Engineer: How does a nanobody grip a surface where greasy side chains lie among charged and polar ones? The target is a Stage 0 sporulation protein A homolog from Bacillota.

Target sequence: MNINEMTVLICDDSMFARKKLSMSISGFGVKAVYEAADGEEAVSKYKEFKPDVVFMDIIMPKVTGIEALKQIIAEDPDAKVIMASSVGTQSHLKDALKSGAVDFLQKPIADNDALNVLENVAKGVL

Starting nanobody: QVKLEESGGGSVQTGGSLRLTCAASGRTSSVSTVGWFRQAPGKEREFVSGIVLIVGLTGYADSVKGRFTISRDNAKNTVDLQMNSLKPEDTAIYYCAARSPMNIKYPPGSFAYWGQGTQVTVSS

Predicted complex (target, then binder):
């Protein structure tokens, strides 16, 4: 698929981080960008919009990013969820990968790393 | 911008051991996952072993589990594959490959950088 056909969900309880990444991804020319401020909203919006790619912060209120990941994968085993964290704890990273995340990025997410994820999903690498 | 160089290949008898080394140079900070692949004559390239560098999470093809061990040395920017209890069916060109994604699935198409390969020959 092409990047201009992709839909993206960004899940982060930091409004600054969420809007910054949303602006970057919109600038790459994707079809739509959705946002969630907590894990409960992330799961709800995944079910509603079925985005092609999810960027999911690990630490969020209500439902954590890892728990949201598990719920999304249970509903859609083909979901493309990239976990993100300010703190790269090895236990969180291992848990995310074993729970079905397709990649893990350290925050702040650089524009070229975000674009690389979209390209890898578009061409079927992820 | 990442260069991979394999070493340690050669000939050995059945039951022998070899240690392959993959040395990375260039922009190695962009490398998160290293894999070993092999290709026997007339066959497709197949996954052997992989490692997610930051966490040390390893994976192995079923055909090599218990015989091969992948390890890393962050100070030297190397990844080794210790191959024990070698069999004639392990004969192949072994390739080191690297990528930025940390996914624990290792399809060859997900790897951006490849070494030139090193021959491993196991005689009966």
């Amino acid at each position: 698929m092409n990047i201009n056909e992709m839909t993206v969900l960004i899940c982060d309880d930091s409004m600054f981080a969420r809007k910054k990444l949303s602006m970057s991804i919109s600038g790459f020319g994707v079809k739509a960008v959705y946002e969630a401020a907590d894990g409960e909203e992330a799961v709800s919006k995944y079910k509603e919009f079925k985005p092609d790619v999810v960027f999911m912060d690990i630490i969020m209120p209500k439902v954590t990013g890892i728990e949201a990941l598990k719920q999304i994968i249970a509903e859609d085993p083909d979901a493309k969820v990239i976990m993100a964290s300010s703190v790269g704890t090895q236990s969180h990273l291992k848990d995310a990968l074993k729970s079905g995340a397709v990649d893990f990025l350290q925050k702040p997410i650089a524009d070229n790393d975000a674009l690389n994820v979209l390209e890898n999903v578009a061409k079927g690498v992820l | 911008q990442v260069k991979l160089e394999e070493s340690g290949g050669g000939s050995v008898q059945t039951g022998g051991s070899l240690r392959l080394t993959c040395a990375a140079s260039g922009r190695t900070s962009s490398v998160s996952t290293v894999g070993w692949f092999r290709q026997a004559p007339g066959k497709e390239r197949e996954f052997v072993s992989g490692i997610v560098l930051i966490v040390g999470l390893t994976g192995y093809a079923d055909s090599v589990k218990g015989r091969f061990t992948i390890s890393r040395d962050n100070a030297k920017n190397t990844v080794d594959l210790q191959m024990n209890s070698l069999k004639p069916e392990d004969t192949a060109i072994y390739y080191c490959a690297a990528r930025s994604p940390m996914n624990i699935k290792y399809p060859p198409g997900s790897f951006a950088y490849w070494g030139q390969g090193t021959q491993v020959t196991v005689s009966s």

Analyst: It has to bury the greasy groups while leaving the polar ones with partners or water. All structures and binding effects here are computed, not measured. Numbering is sequential along each chain, rather than by an antibody scheme. Initially, the binder's CDR2 and CDR3 loops lean mainly on a target helix carrying L93 and L97.

Engineer: Suppose I claim that I to R at position 54 with M to A at position 102 impairs recognition. True?

Analyst: Not true; predicted recognition improves. In CDR2, I54 only grazes the target, whereas R54 rests against its L93 and F104. In CDR3, A102 trades methionine's contacts with target L93 and L97 for F104, keeping a backbone hydrogen bond to target D103. Reaching that aromatic ring may be the benefit. This candidate becomes the parent sequence.

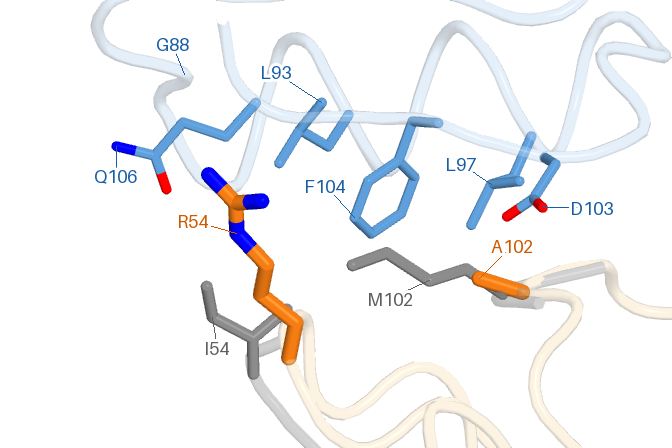
I to R at position 54 and M to A at position 102 near target L93 and F104, with old side chains gray, new ones orange and target residues blue. In every panel, a dashed line is a polar contact in that particular model; the text goes by what most predictions agree on, which may be fewer bonds.

Engineer: Would ordering S to N at position 100 with P to F at position 101 give me a better predicted binder?

Analyst: Yes, a better one. Serine's marginal contact gives way to a hydrogen bond with target N120. Proline reaches only target L126, while phenylalanine also covers D103 and V125, probably burying more greasy surface. Both replacements carry forward.

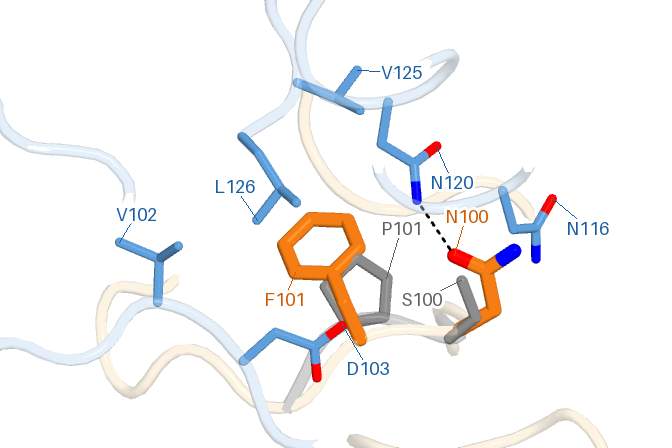
S to N at position 100 and P to F at position 101, near target N120, V125 and L126.

Engineer: Gain, loss or no change from N to G at position 100 with F to Y at position 101?

Analyst: A large predicted loss. Tyrosine keeps the ring's contacts and adds a hydrogen bond to target V125's backbone, but glycine forfeits the bond to target N120. Glycine may also loosen the loop, though tyrosine could share the blame.

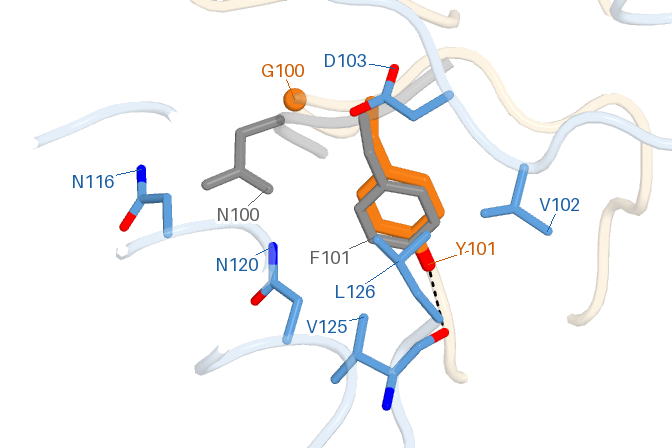
N to G at position 100 and F to Y at position 101, near target N120 and V125.

Engineer: N to R at position 103 with I to Y at position 104 would impair recognition. True?

Analyst: Not true; it improves in the model. Isoleucine touches target L97, and the larger tyrosine extends to K98 too, a plausible benefit. Arginine preserves asparagine's backbone pairing with target V102, although it approaches the like-charged target K80. Both replacements join the parent sequence.

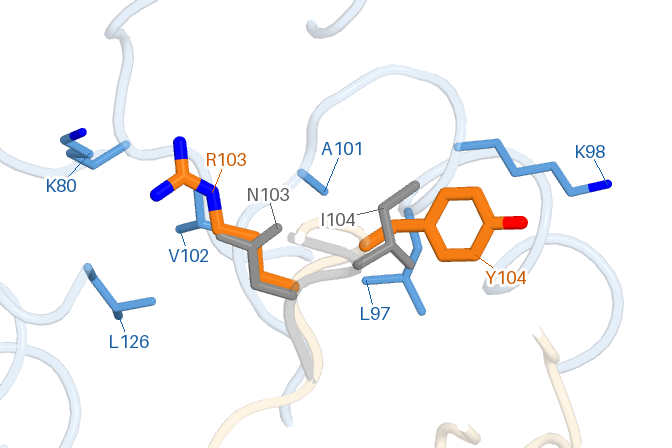
N to R at position 103 and I to Y at position 104, near target K80, L97 and K98.

Engineer: Should I expect a better binder from V to W at position 55 with A to I at position 102?

Analyst: No, the prediction is far worse. Tryptophan gains hydrogen bonds to target G88 and Q90 but loses valine's contact with K94. Binder positions 52, 54 and 102 all leave target F104, suggesting that the added bulk displaces the loops.

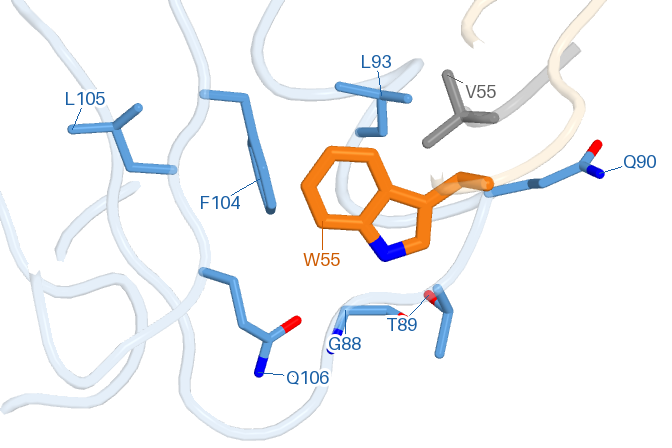
V to W at position 55, near target G88, Q90, L93 and F104.

Engineer: Gain, loss or no change from L to E at position 57 with S to T at position 110?

Analyst: A large computed loss. Glutamate forms a salt bridge with target K98 but abandons leucine's packing against K94 and L97. An exposed ion pair probably cannot repay that. Position 110 only brushes the target either way.

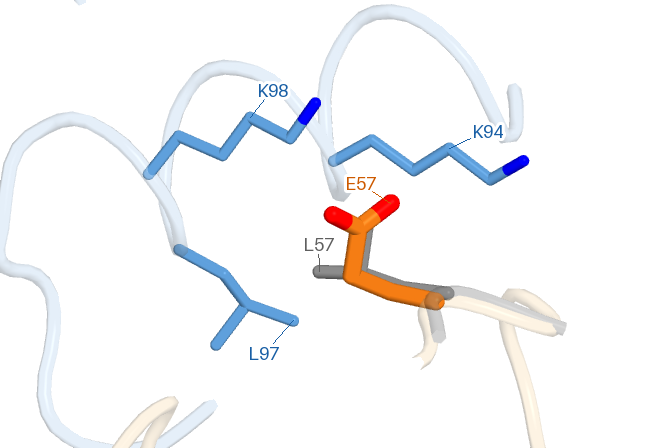
L to E at position 57, beside target K94, L97 and K98.

Engineer: V to T at position 52 with Y to S at position 104 would hurt recognition. True?

Analyst: True, predicted recognition suffers. Threonine largely gives up valine's contacts with target L97 and F104. Serine hydrogen-bonds to target L97's backbone but, unlike tyrosine, misses K98. Either loss of packing could be responsible.

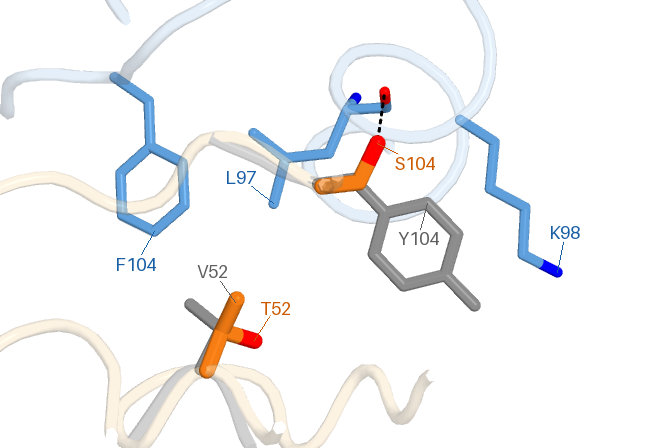
V to T at position 52 and Y to S at position 104, near target L97, K98 and F104.

Engineer: Would ordering R to G at position 54 with F to H at position 101 improve predicted binding?

Analyst: No, it worsens. In the parent sequence, R54 now lies against target F104 and hydrogen-bonds to Q106, while glycine scarcely reaches F104. The smaller, more polar histidine keeps only target L126 among phenylalanine's partners. Both loops appear to lose grip.

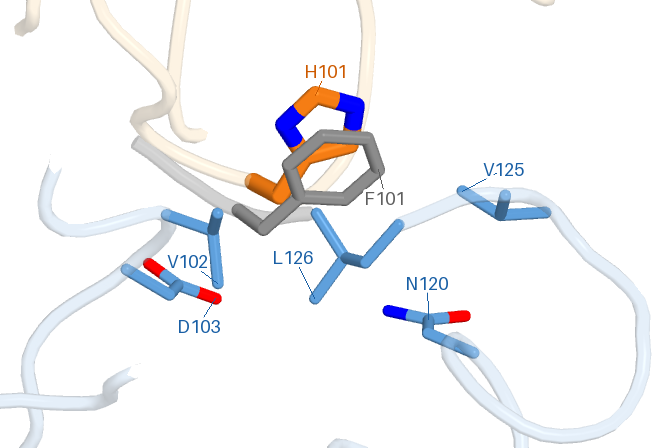
F to H at position 101, near target D103, V125 and L126.

Engineer: Gain, loss or no change from R to I at position 54 with F to P at position 101?

Analyst: A large predicted loss from restoring these starting residues. Isoleucine touches target F104 but cannot hydrogen-bond to Q106, and proline retains target V125 and L126 but misses D103. Greasiness alone seems insufficient.

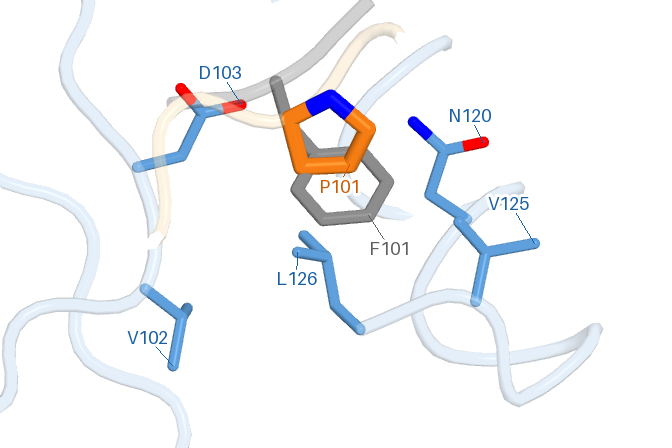
F to P at position 101, near target D103, V125 and L126.

Engineer: R to I at position 54 with Y to G at position 104 would impair recognition. True?

Analyst: True, and severely in the model. The bond to target Q106 disappears again, and glycine leaves target L97 and K98 without tyrosine's cover, which is probably costly.

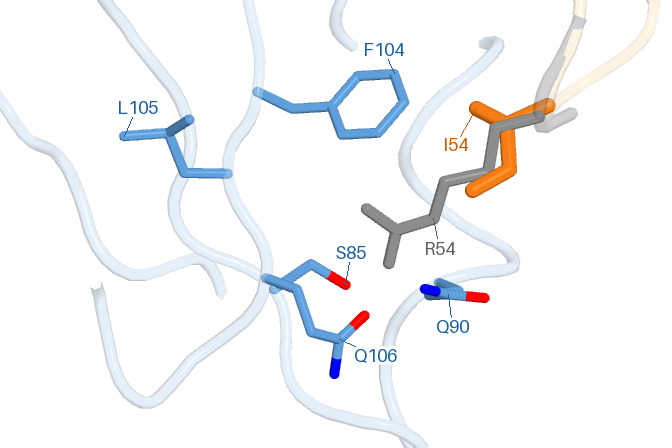
R to I at position 54, near target F104 and Q106.

Engineer: Would F to R at position 101 with R to K at position 103 give me a better predicted binder?

Analyst: No, a much worse one. R101 makes a salt bridge with target D103 and still touches V125 and L126. However, K103 loses the backbone pairing with target V102, and binder N100 releases target N120. The new ion pair may pull CDR3 out of position.

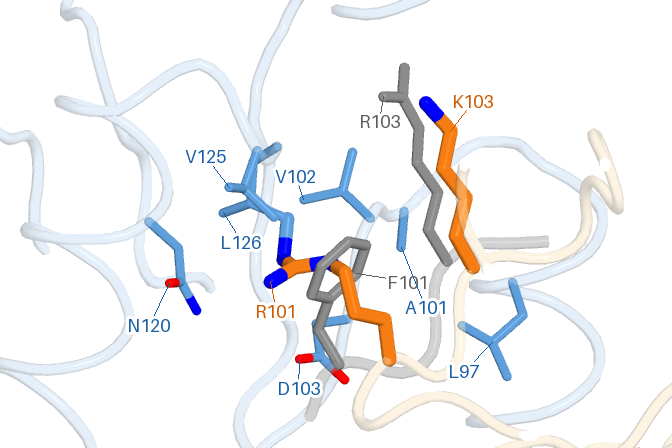
F to R at position 101 and R to K at position 103, near target V102, D103 and N120.

Engineer: Gain, loss or no change from A to F at position 102 with R to S at position 103?

Analyst: A large predicted loss. The candidate has no reliable placement, so its contacts cannot explain why. Alanine sits against target L97 and F104, where a ring may not fit.

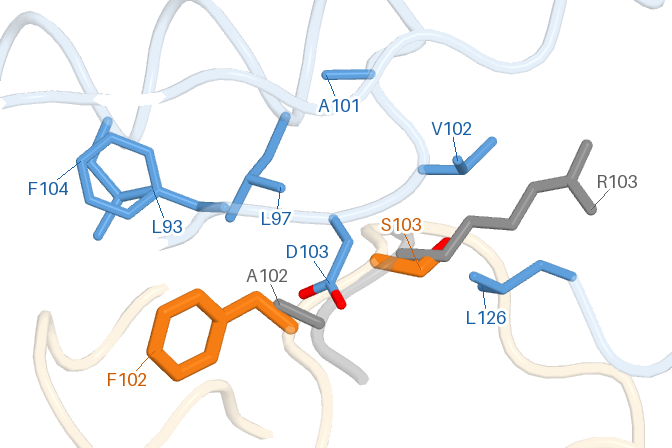
A to F at position 102 and R to S at position 103, near target L97, V102 and F104.

Engineer: G to D at position 56 with F to L at position 101 would hurt recognition. True?

Analyst: True, with a steep predicted drop. Like glycine, aspartate only skims target K94, forming no salt bridge. Leucine misses target V125, and binder V52 and V55 lose target F104. A shorter reach at 101 or a distorted CDR2 could explain it.

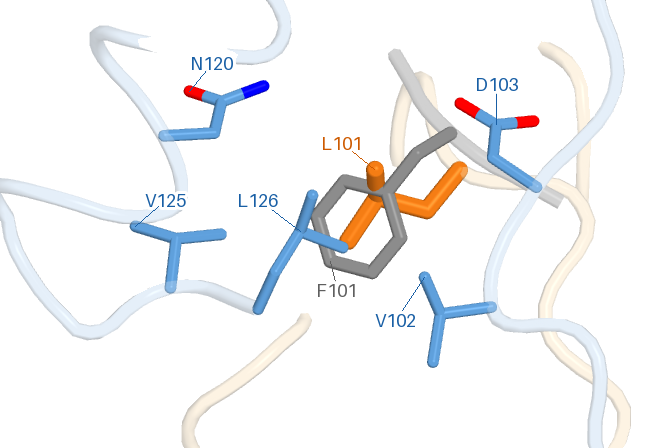
F to L at position 101, near target D103, V125 and L126.

Engineer: Would ordering R to K at position 54 with G to A at position 109 give me a better predicted binder?

Analyst: No, a roughly equivalent one, so the parent sequence stands. Lysine keeps the contact with target F104 without bonding to Q106, suggesting that this bond is dispensable. Position 109 remains peripheral.

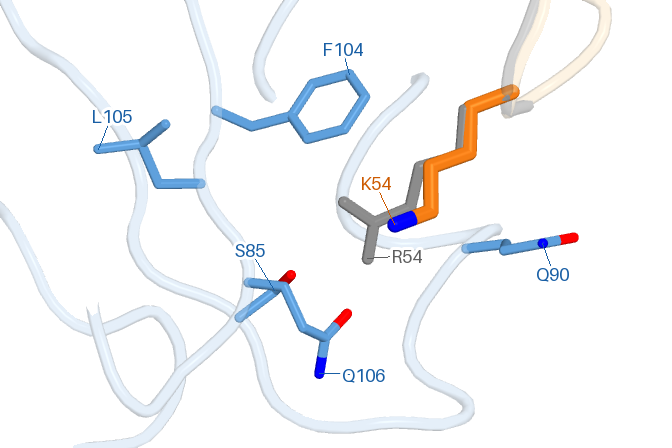
R to K at position 54, near target F104 and Q106.

Engineer: Gain, loss or no change from R to I at position 54 with A to I at position 102?

Analyst: A large computed loss. I102 touches more than alanine does, including target L93, but binder positions 52, 54 and 55 come away from target F104. The branched side chain may crowd CDR2, though arginine's removal also could matter.

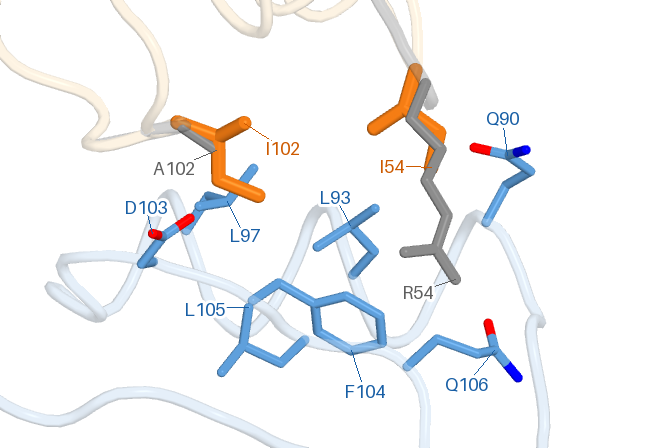
R to I at position 54 and A to I at position 102, near target L93, L97 and F104.

Engineer: A to Y at position 102 with Y to G at position 104 would impair recognition. True?

Analyst: True, the prediction is far worse, and the docking is too uncertain to read. Crowding near target F104 and uncovering target L97 and K98 are only possible explanations.

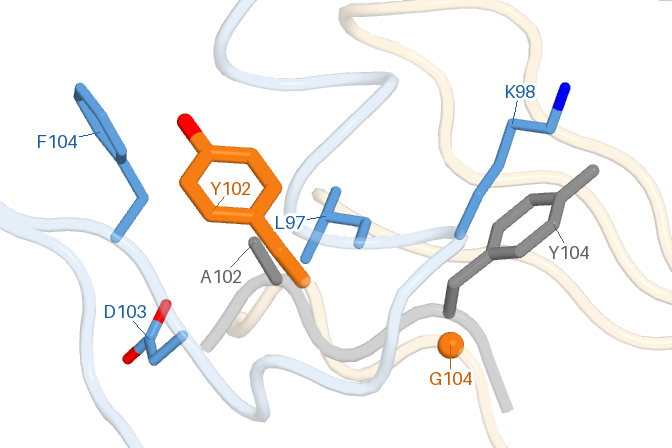
A to Y at position 102 and Y to G at position 104, near target L97, K98 and F104.

Engineer: Should I expect a better binder from V to S at position 52 with G to H at position 109?

Analyst: Yes, the prediction is better. Serine drops valine's contacts with target L97 and F104, and histidine only grazes target G124. Yet binder R54 exchanges its bond to target Q106 for a salt bridge with D103 and a hydrogen bond to F104's backbone. The smaller serine may make room for this, though neither replacement is seen alone. Both carry forward.

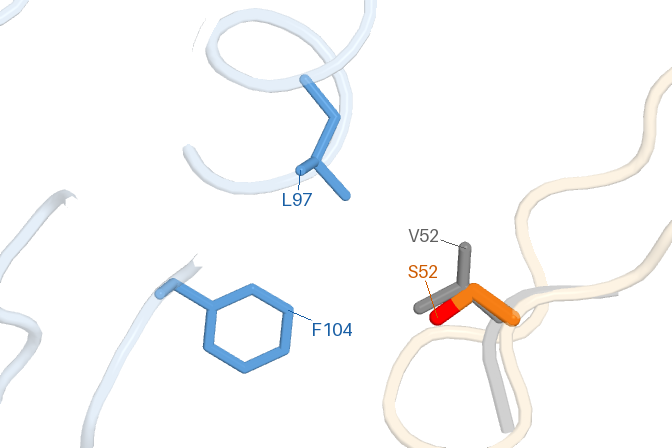
V to S at position 52, near target L97 and F104.

Engineer: Which candidate is best overall?

Analyst: That one, predicted to be far better than the start, with a confidently modelled interface.

Final sequence: QVKLEESGGGSVQTGGSLRLTCAASGRTSSVSTVGWFRQAPGKEREFVSGISLRVGLTGYADSVKGRFTISRDNAKNTVDLQMNSLKPEDTAIYYCAARNFARYKYPPHSFAYWGQGTQVTVSS

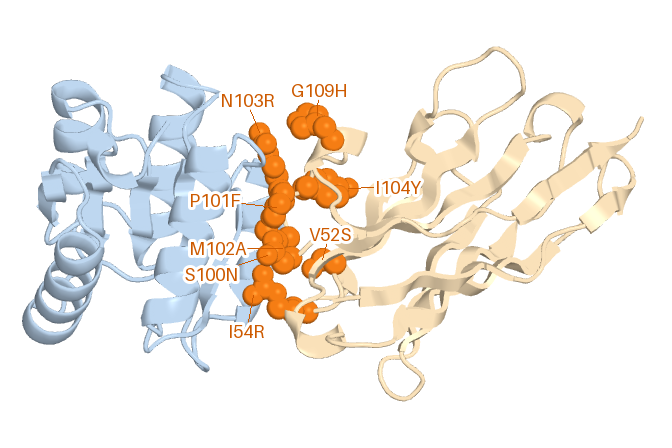
The final complex, with the target pale blue, the binder pale orange and side chains that differ from the start as orange spheres.

Engineer: So what does this target want?

Analyst: Replacements come in pairs, so individual preferences are inferences. In CDR2, the predictions favor a long, positive side chain at 54 beside target D103 and F104, with V55 and L57 covering the target helix from L93 to K98. Position 52 can be small and polar.

In CDR3, they favor N100 hydrogen-bonding to target N116 and N120, F101 on target V125 and L126, and Y104 over target L97 and K98. Between these, a small A102 and R103 make backbone hydrogen bonds to target D103 and V102, respectively.

The predictions argue against bulk at 102, glycine at 54, 100 or 104, and sacrificing packing or backbone pairing for a salt bridge.